# Design review: a helical minibinder against a DsrE family protein

Target, a DsrE family protein from Bacillota: MSNKVLIIIATGEKEKALTGFFFAINSLKNEWFESVKVVLMGPSENLMANNQELQELTSDIFKYESPFACRFIAENNGLSENLVGQGYEVEYVGPIIATFIKAGYLPMVY

Starting minibinder, 85 residues: SLLEEALEIKKNVEELLEILEKYGKNSEVSDYALYFDWAFRKAIEHLEKGGEEDKKAAKEYIHRMRFALKMMRKAIKKFLRKLLQ

Computed backbone of the complex, before any changes:
């Protein structure tokens, strides 16, 4: 049974993105799982780069884990410096996601 | 050379894993080590082909190797801090 969770936040919708972040933060805070990884891959990158309210509401995540953000999308949309400045690890996330799934992480997509 | 760079990073990863072995298993370090292994194999495959596009690809895989090493170091620091509380 998997005790490791990979949370992929792809949505451009504020409320769905917040749901994914709050699940991750609460999971980390309460130690529900052995490991929780968070990845932004899609419209969520633009959403988090440009929405100060969301940045403030989700900032607790950095107390526990630095989320990843997809480098391909971040560079194509000019978001890399912004996301790095917030504390995101901007990398090509496809192989990262594949590696973690092979390592037994259960993916959850928002 | 790119090959020397890749082998240097691999040596650093091996030394890090030897140090960790003294303190016990850590799944996060192991997960990033799997990512490193994949990136290393891909880098070597491209370097063996030796073309111009292969050289570009190898540079990207070497970047991914350095990223994996960075993340392993972060995971080990977190593990040791928790262990020594």
């Amino acid at each position: 049974m998997s005790n490791k969770v990979l949370i992929i936040i792809a949505t451009g919708e504020k409320e769905k993105a917040l749901t994914g972040f709050f699940f991750a933060i609460n999971s980390l805070k309460n130690e529900w799982f052995e490991s929780v990884k968070v990845v932004l891959m899609g419209p969520s990158e633009n959403l988090m780069a440009n929405n100060q309210e969301l940045q403030e509401l989700t900032s607790d995540i950095f107390k526990y884990e630095s989320p990843f953000a997809c480098r391909f999308i971040a560079e194509n949309n000019g978001l890399s410096e912004n996301l790095v400045g917030q504390g995101y690890e901007v990398e090509y996330v496809g192989p990262i996601i594949a590696t973690f799934i092979k390592a037994g992480y259960l993916p959850m997509v928002y | 050379s790119l090959l020397e760079e890749a082998l240097e990073i691999k040596k650093n990863v091996e030394e890090l894993l030897e140090i960790l072995e003294k303190y016990g298993k850590n799944s996060e370090v192991s997960d990033y080590a799997l990512y490193f292994d994949w990136a290393f194999r891909k880098a070597i495959e491209h370097l063996e082909k030796g073309g111009e596009e292969d050289k570009k690809a190898a540079k990207e895989y070497i970047h991914r190797m350095r990223f994996a090493l960075k993340m392993m170091r972060k995971a080990i620091k977190k593990f040791l801090r928790k262990l020594l509380q």

The site combined a hydrophobic patch (target Phe68, Pro95, Ile96 and Phe100) with charged groups (target Lys4, Lys37, Glu65, Glu89 and Glu91). Binder helix 2 presented acidic and aromatic side chains, while helix 3 set lysines against the target's glutamates.

Every structure and binding effect described here was computed, not measured. Each round modified the best design so far, and changes were kept only where stated.

## Helix 1 and the face of helix 2

Round 1 changed glutamate 14 to lysine, and predicted binding stayed about the same. Neither side chain made a lasting target contact from this helix 1 position, which probably explains why reversing the charge mattered so little.

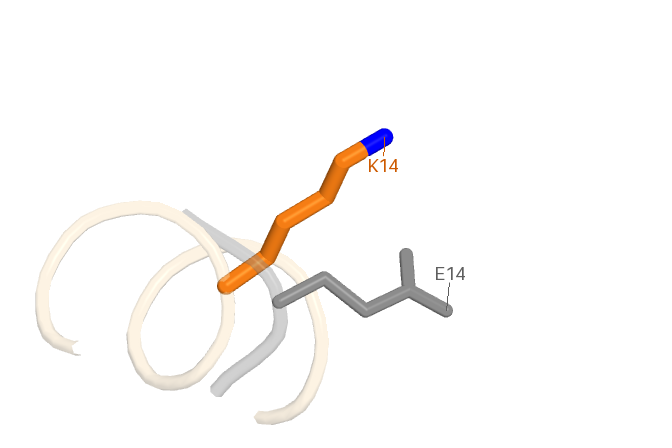
Glutamate 14 to lysine, with the old side chain gray and the new one orange; target residues, blue in close-ups, are too distant to appear here. In every panel, a dashed line is a polar contact in that particular model; the discussion ignores those that don't recur across predictions.

Round 2 combined serine 27 to arginine, aspartate 31 to tryptophan, tyrosine 35 to leucine and lysine 74 to arginine, and came out far behind in the prediction. The original residues had supplied a hydrogen bond to target Glu34, salt bridges to target Lys4 and Glu89, and packing against the hydrophobic patch. The variant could not be placed reliably, and no single change can be blamed.

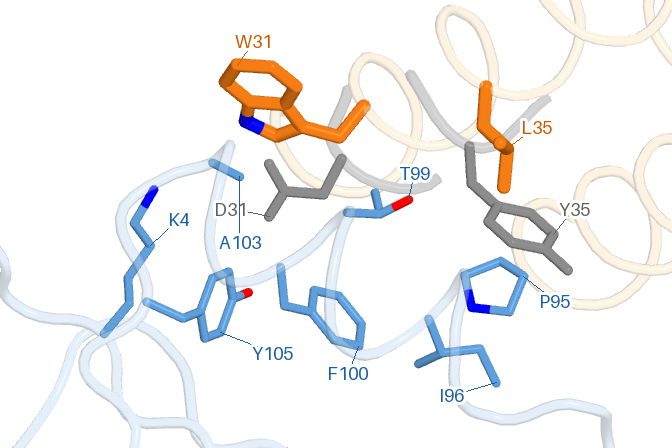
Aspartate 31 to tryptophan and tyrosine 35 to leucine, with target Lys4, Pro95, Ile96, Phe100 and Tyr105.

In round 3, tyrosine 35 to valine was predicted to bind worse. The tyrosine had rested against target Pro95, Ile96 and Thr99. A short, branched valine may not reach that surface, although the modelled arrangement was too uncertain to confirm this.

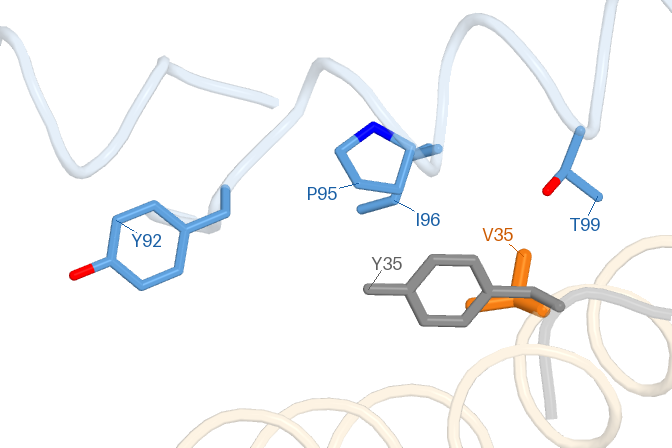
Tyrosine 35 to valine, with target Tyr92, Pro95, Ile96 and Thr99.

Glutamate 28 to aspartate, in round 4, had a positive predicted effect and was kept. The shorter acid retained the salt bridge to target Lys37 and added hydrogen bonds to target Ser35 and Tyr105, though it remained near the like-charged target Glu65. Removing one methylene apparently seated the carboxylate better among these polar partners.

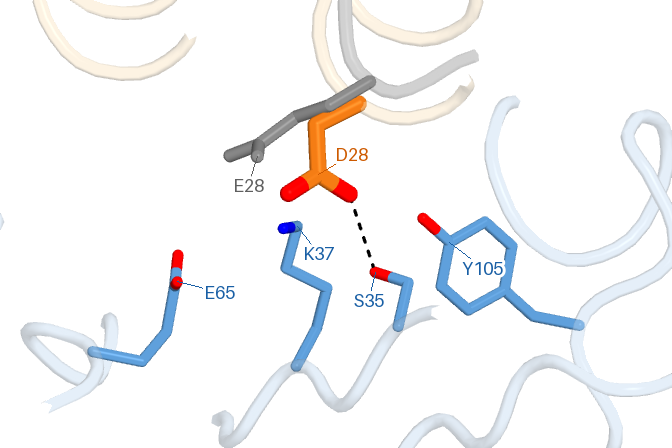
Glutamate 28 to aspartate, with target Ser35, Lys37, Glu65 and Tyr105.

## Helix 3 and the margins of helix 2

Round 5, phenylalanine 67 to leucine, came out ahead in the prediction and was carried forward. On helix 3, the ring had touched target Phe68, Glu89, Glu91 and Ile96; leucine reached only Phe68 and Glu91. Binder Lys74 gained a hydrogen bond to target Ser66, while binder Asp28 lost its bond to target Tyr105. The smaller side chain may have let the helices settle more comfortably.

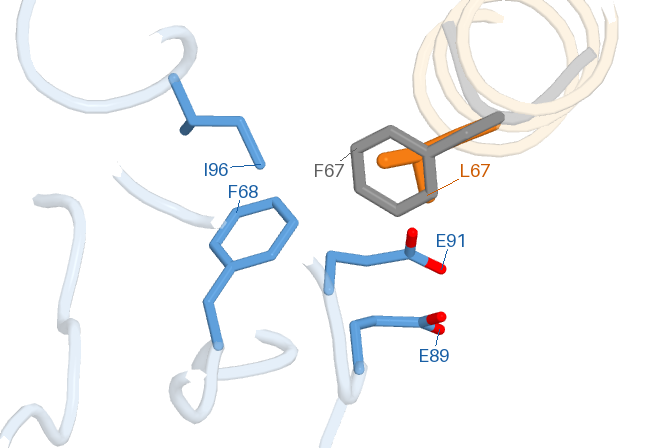
Phenylalanine 67 to leucine, with target Phe68, Glu89, Glu91 and Ile96.

Round 6 changed leucine 34 to lysine, with an essentially neutral predicted effect. Both residues only grazed target Thr99 and Ala103, suggesting that this edge of helix 2 was exposed enough to accept a charge.

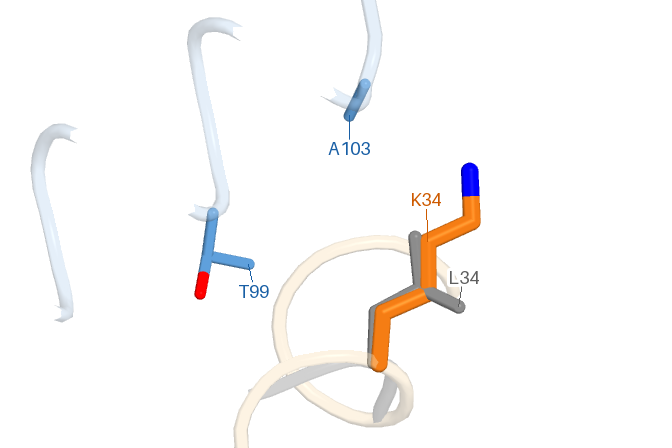
Leucine 34 to lysine, with target Thr99 and Ala103.

With serine 27 to asparagine, round 7 fell behind in the prediction. Asparagine preserved the hydrogen bond to target Glu34 but lost serine's close packing against it, so a compact side chain may fit better here.

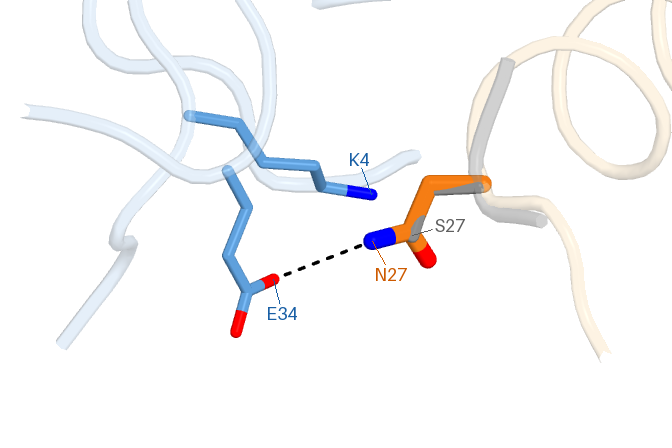
Serine 27 to asparagine, with target Lys4 and Glu34.

In round 8, lysine 78 to arginine was predicted to bind better and was retained. Lysine had donated a hydrogen bond to the backbone of target Tyr64, whereas arginine lay against target Glu65. Binder Tyr32 and Met71 also closed on that glutamate, with Tyr32 adding a hydrogen bond. This tighter cluster plausibly outweighed the lost bond between binder Lys74 and target Ser66.

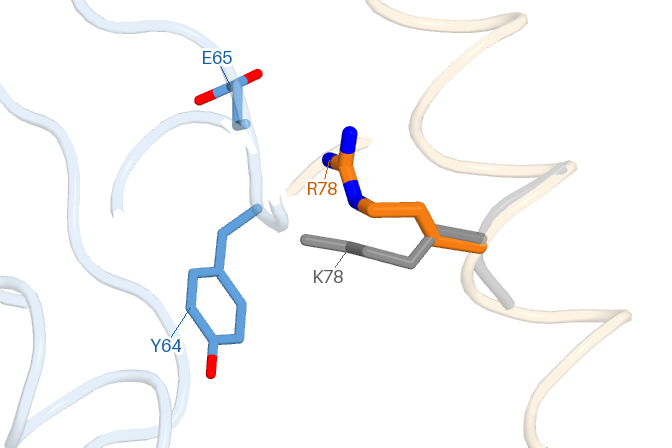
Lysine 78 to arginine, with target Tyr64 and Glu65.

Round 9 joined leucine 16 to valine, arginine 41 to glycine, histidine 63 to arginine and lysine 77 to alanine. The predicted effect was positive, and all four were kept. Only position 63 consistently touched the target: histidine's hydrogen bond to target Glu91 became a salt bridge, despite the nearby positive charge of target Arg71. That pairing may have helped, but its contribution was not separated from the other changes.

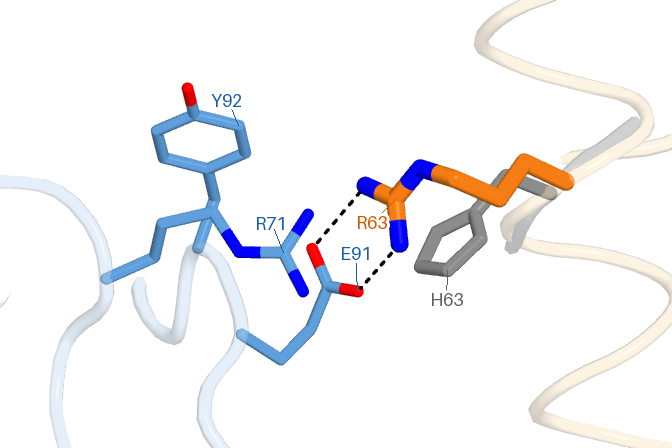
Histidine 63 to arginine, with target Arg71, Glu91 and Tyr92.

## The binder's acidic positions and their neighbours

Aspartate 28 to glutamine, in round 10, had a negative predicted effect. The neutral amide merely brushed the target, giving up the salt bridge to its Lys37 and the hydrogen bond to its Ser35. Together with round 4, this suggested that both negative charge and short reach mattered.

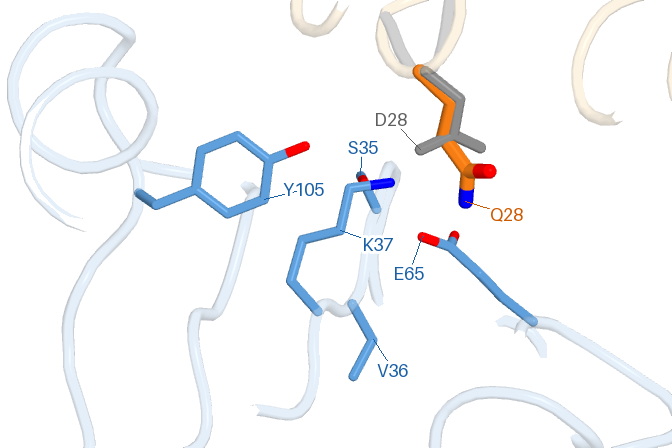
Aspartate 28 to glutamine, with target Ser35, Val36, Lys37 and Glu65.

Round 11 changed glutamate 60 to valine and was predicted to bind worse. The glutamate, on helix 3, had sat near the like-charged target Glu91. Valine made no persistent contact, and binder Arg64 gained a salt bridge to that same target residue. These seemingly favorable shifts did not explain the result.

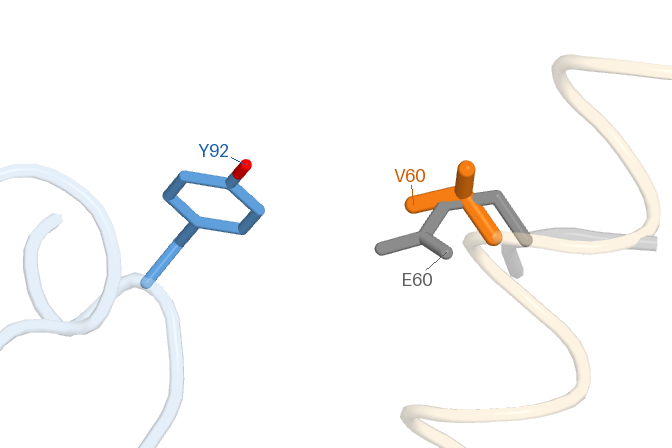
Glutamate 60 to valine, with target Tyr92.

Round 12 brought together aspartate 31 to alanine, leucine 34 to methionine, leucine 67 to serine and arginine 78 to methionine; the predicted effect was strongly negative. Binder Ala31 could not form the polar links to target Lys4 and Tyr105, binder Ser67 hardly reached target Glu91, and the cluster around target Glu65 came apart. New packing of binder Met34 against target Thr99, Lys102 and Ala103 apparently could not offset the combined losses.

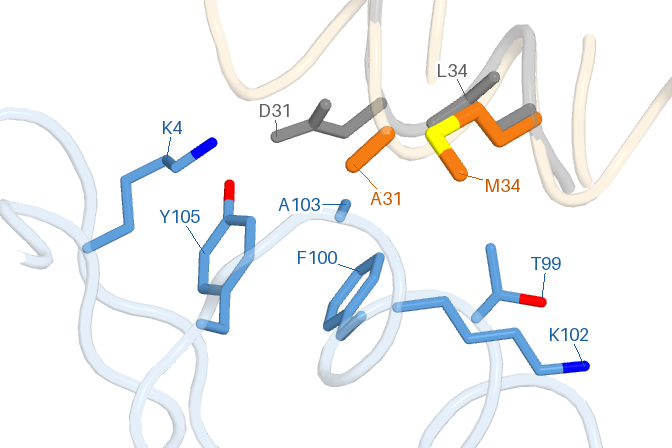
Aspartate 31 to alanine and leucine 34 to methionine, with target Lys4, Thr99, Phe100, Lys102, Ala103 and Tyr105.

## The middle of helix 2 and the basic face of helix 3

In round 13, tyrosine 35 to tryptophan came out far behind in the prediction. The larger ring touched target Glu91, Ile96 and Thr99 but left target Pro95. Aromatic rings often stack well on proline, and losing that fit may have cost more than the added surface supplied.

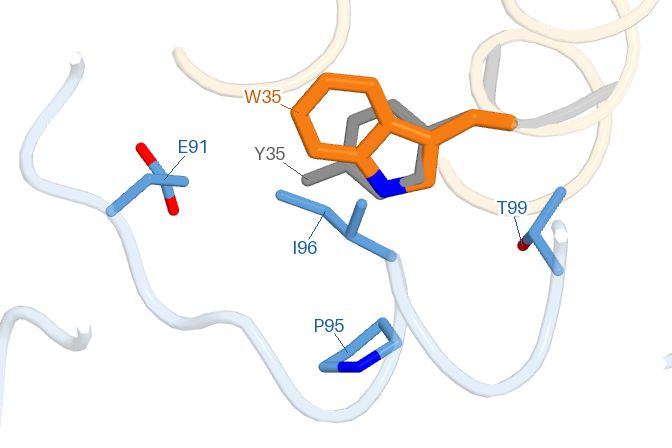
Tyrosine 35 to tryptophan, with target Glu91, Pro95, Ile96 and Thr99.

Round 14 combined aspartate 31 to glutamate, tyrosine 32 to isoleucine, tyrosine 35 to phenylalanine and lysine 70 to arginine, and was predicted to bind far worse. The binder's tyrosines had covered the hydrophobic patch, and the other two residues had paired with target Lys4 and Glu89. No dependable model of the complex emerged, leaving each change's share unresolved.

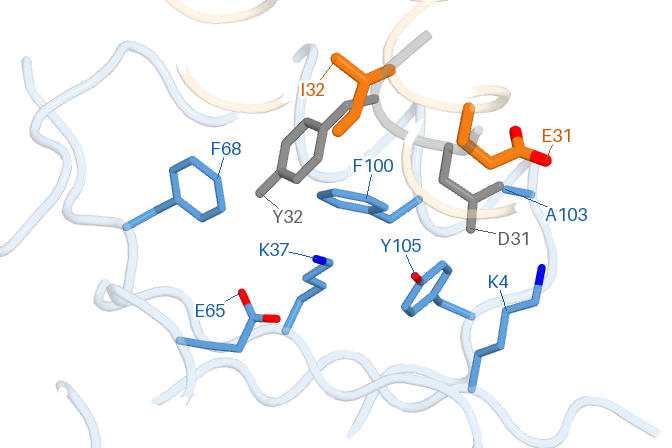
Aspartate 31 to glutamate and tyrosine 32 to isoleucine, with target Lys4, Lys37, Glu65, Phe68, Phe100 and Tyr105.

Tyrosine 35 to arginine, in round 15, had a large negative predicted effect. The binder sat differently, with the arginine forming salt bridges to target Glu65 and Glu89 close to the positive target Lys37. Those pairings seemed a poor substitute for a ring on target Pro95 and Ile96.

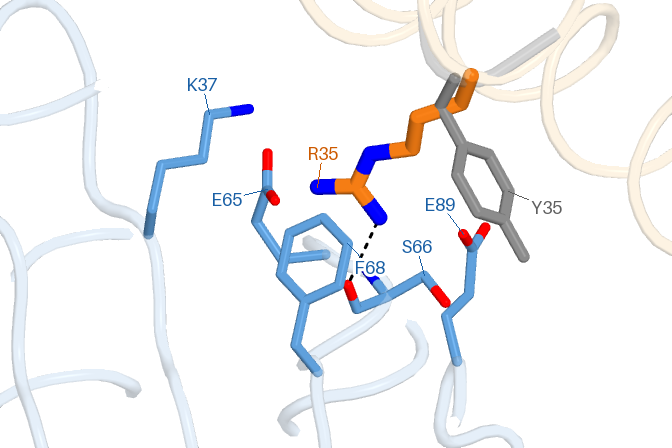
Tyrosine 35 to arginine, with the old binder overlaid on the new pose beside target Lys37, Glu65, Ser66, Phe68 and Glu89.

Round 16 changed aspartate 31 to glutamate alone, and predicted binding was much worse. The salt bridge to target Lys4 and packing against target Phe100 and Tyr105 survived, but the hydrogen bond to that tyrosine did not. Binder Tyr32 also lost its packing against target Glu65. Since the charge was unchanged, the carboxylate's exact placement probably mattered.

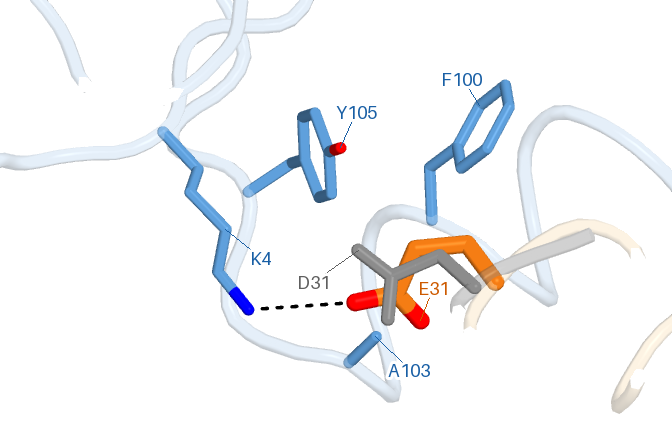
Aspartate 31 to glutamate, with target Lys4, Phe100, Ala103 and Tyr105.

With arginine 63 to phenylalanine, round 17 fell far behind in the prediction. The ring scarcely met target Glu91, where arginine had formed a salt bridge. Although binder Arg64 took up that pairing, position 63 itself appeared to need a polar partner for the glutamate.

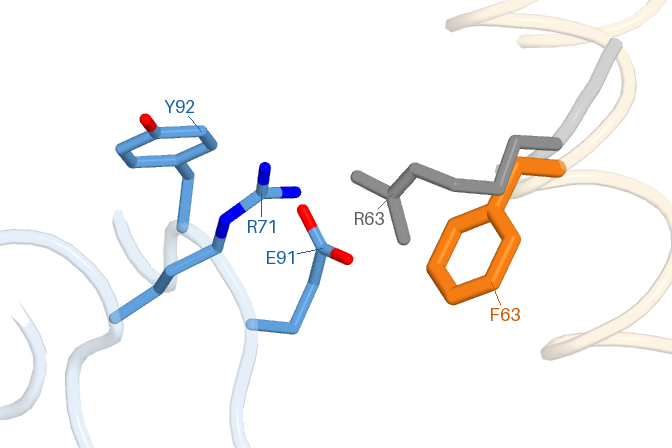
Arginine 63 to phenylalanine, with target Arg71, Glu91 and Tyr92.

## The interface as a whole

The best design carried the changes from rounds 4, 5, 8 and 9. It was predicted to bind far better than the start, with a confidently modelled interface.

Final sequence: SLLEEALEIKKNVEEVLEILEKYGKNSDVSDYALYFDWAFGKAIEHLEKGGEEDKKAAKEYIRRMRLALKMMRKAIARFLRKLLQ

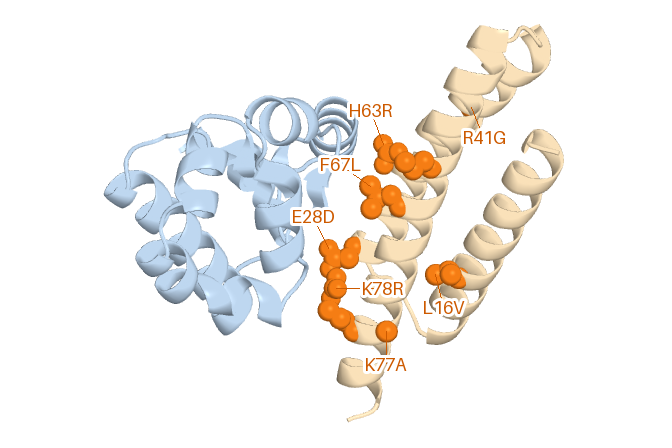
The final complex, with the target pale blue, the binder pale orange and side chains that differ from the start as orange spheres.

On binder helix 2, the predictions favored short acids: Asp28 for target Ser35 and Lys37, and Asp31 for target Lys4 and Tyr105. They also preferred a compact Ser27 beside target Glu34, and Tyr35 on target Pro95 and Ile96. Binder Tyr32 and Trp38 completed the aromatic face, though neither was changed alone.

On helix 3, they favored leucine over phenylalanine at 67, Arg78 against target Glu65, and a polar, positive Arg63 facing target Glu91. Binder Lys70 and Lys74 paired with target Glu89, and glutamate was preferred to valine at binder position 60 for unclear reasons.

The predictions argued against lengthening either helix 2 acid, putting glutamine at 28 or asparagine at 27, placing a hydrophobic ring at 63, and replacing Tyr35 with a much smaller, bulkier or positively charged side chain.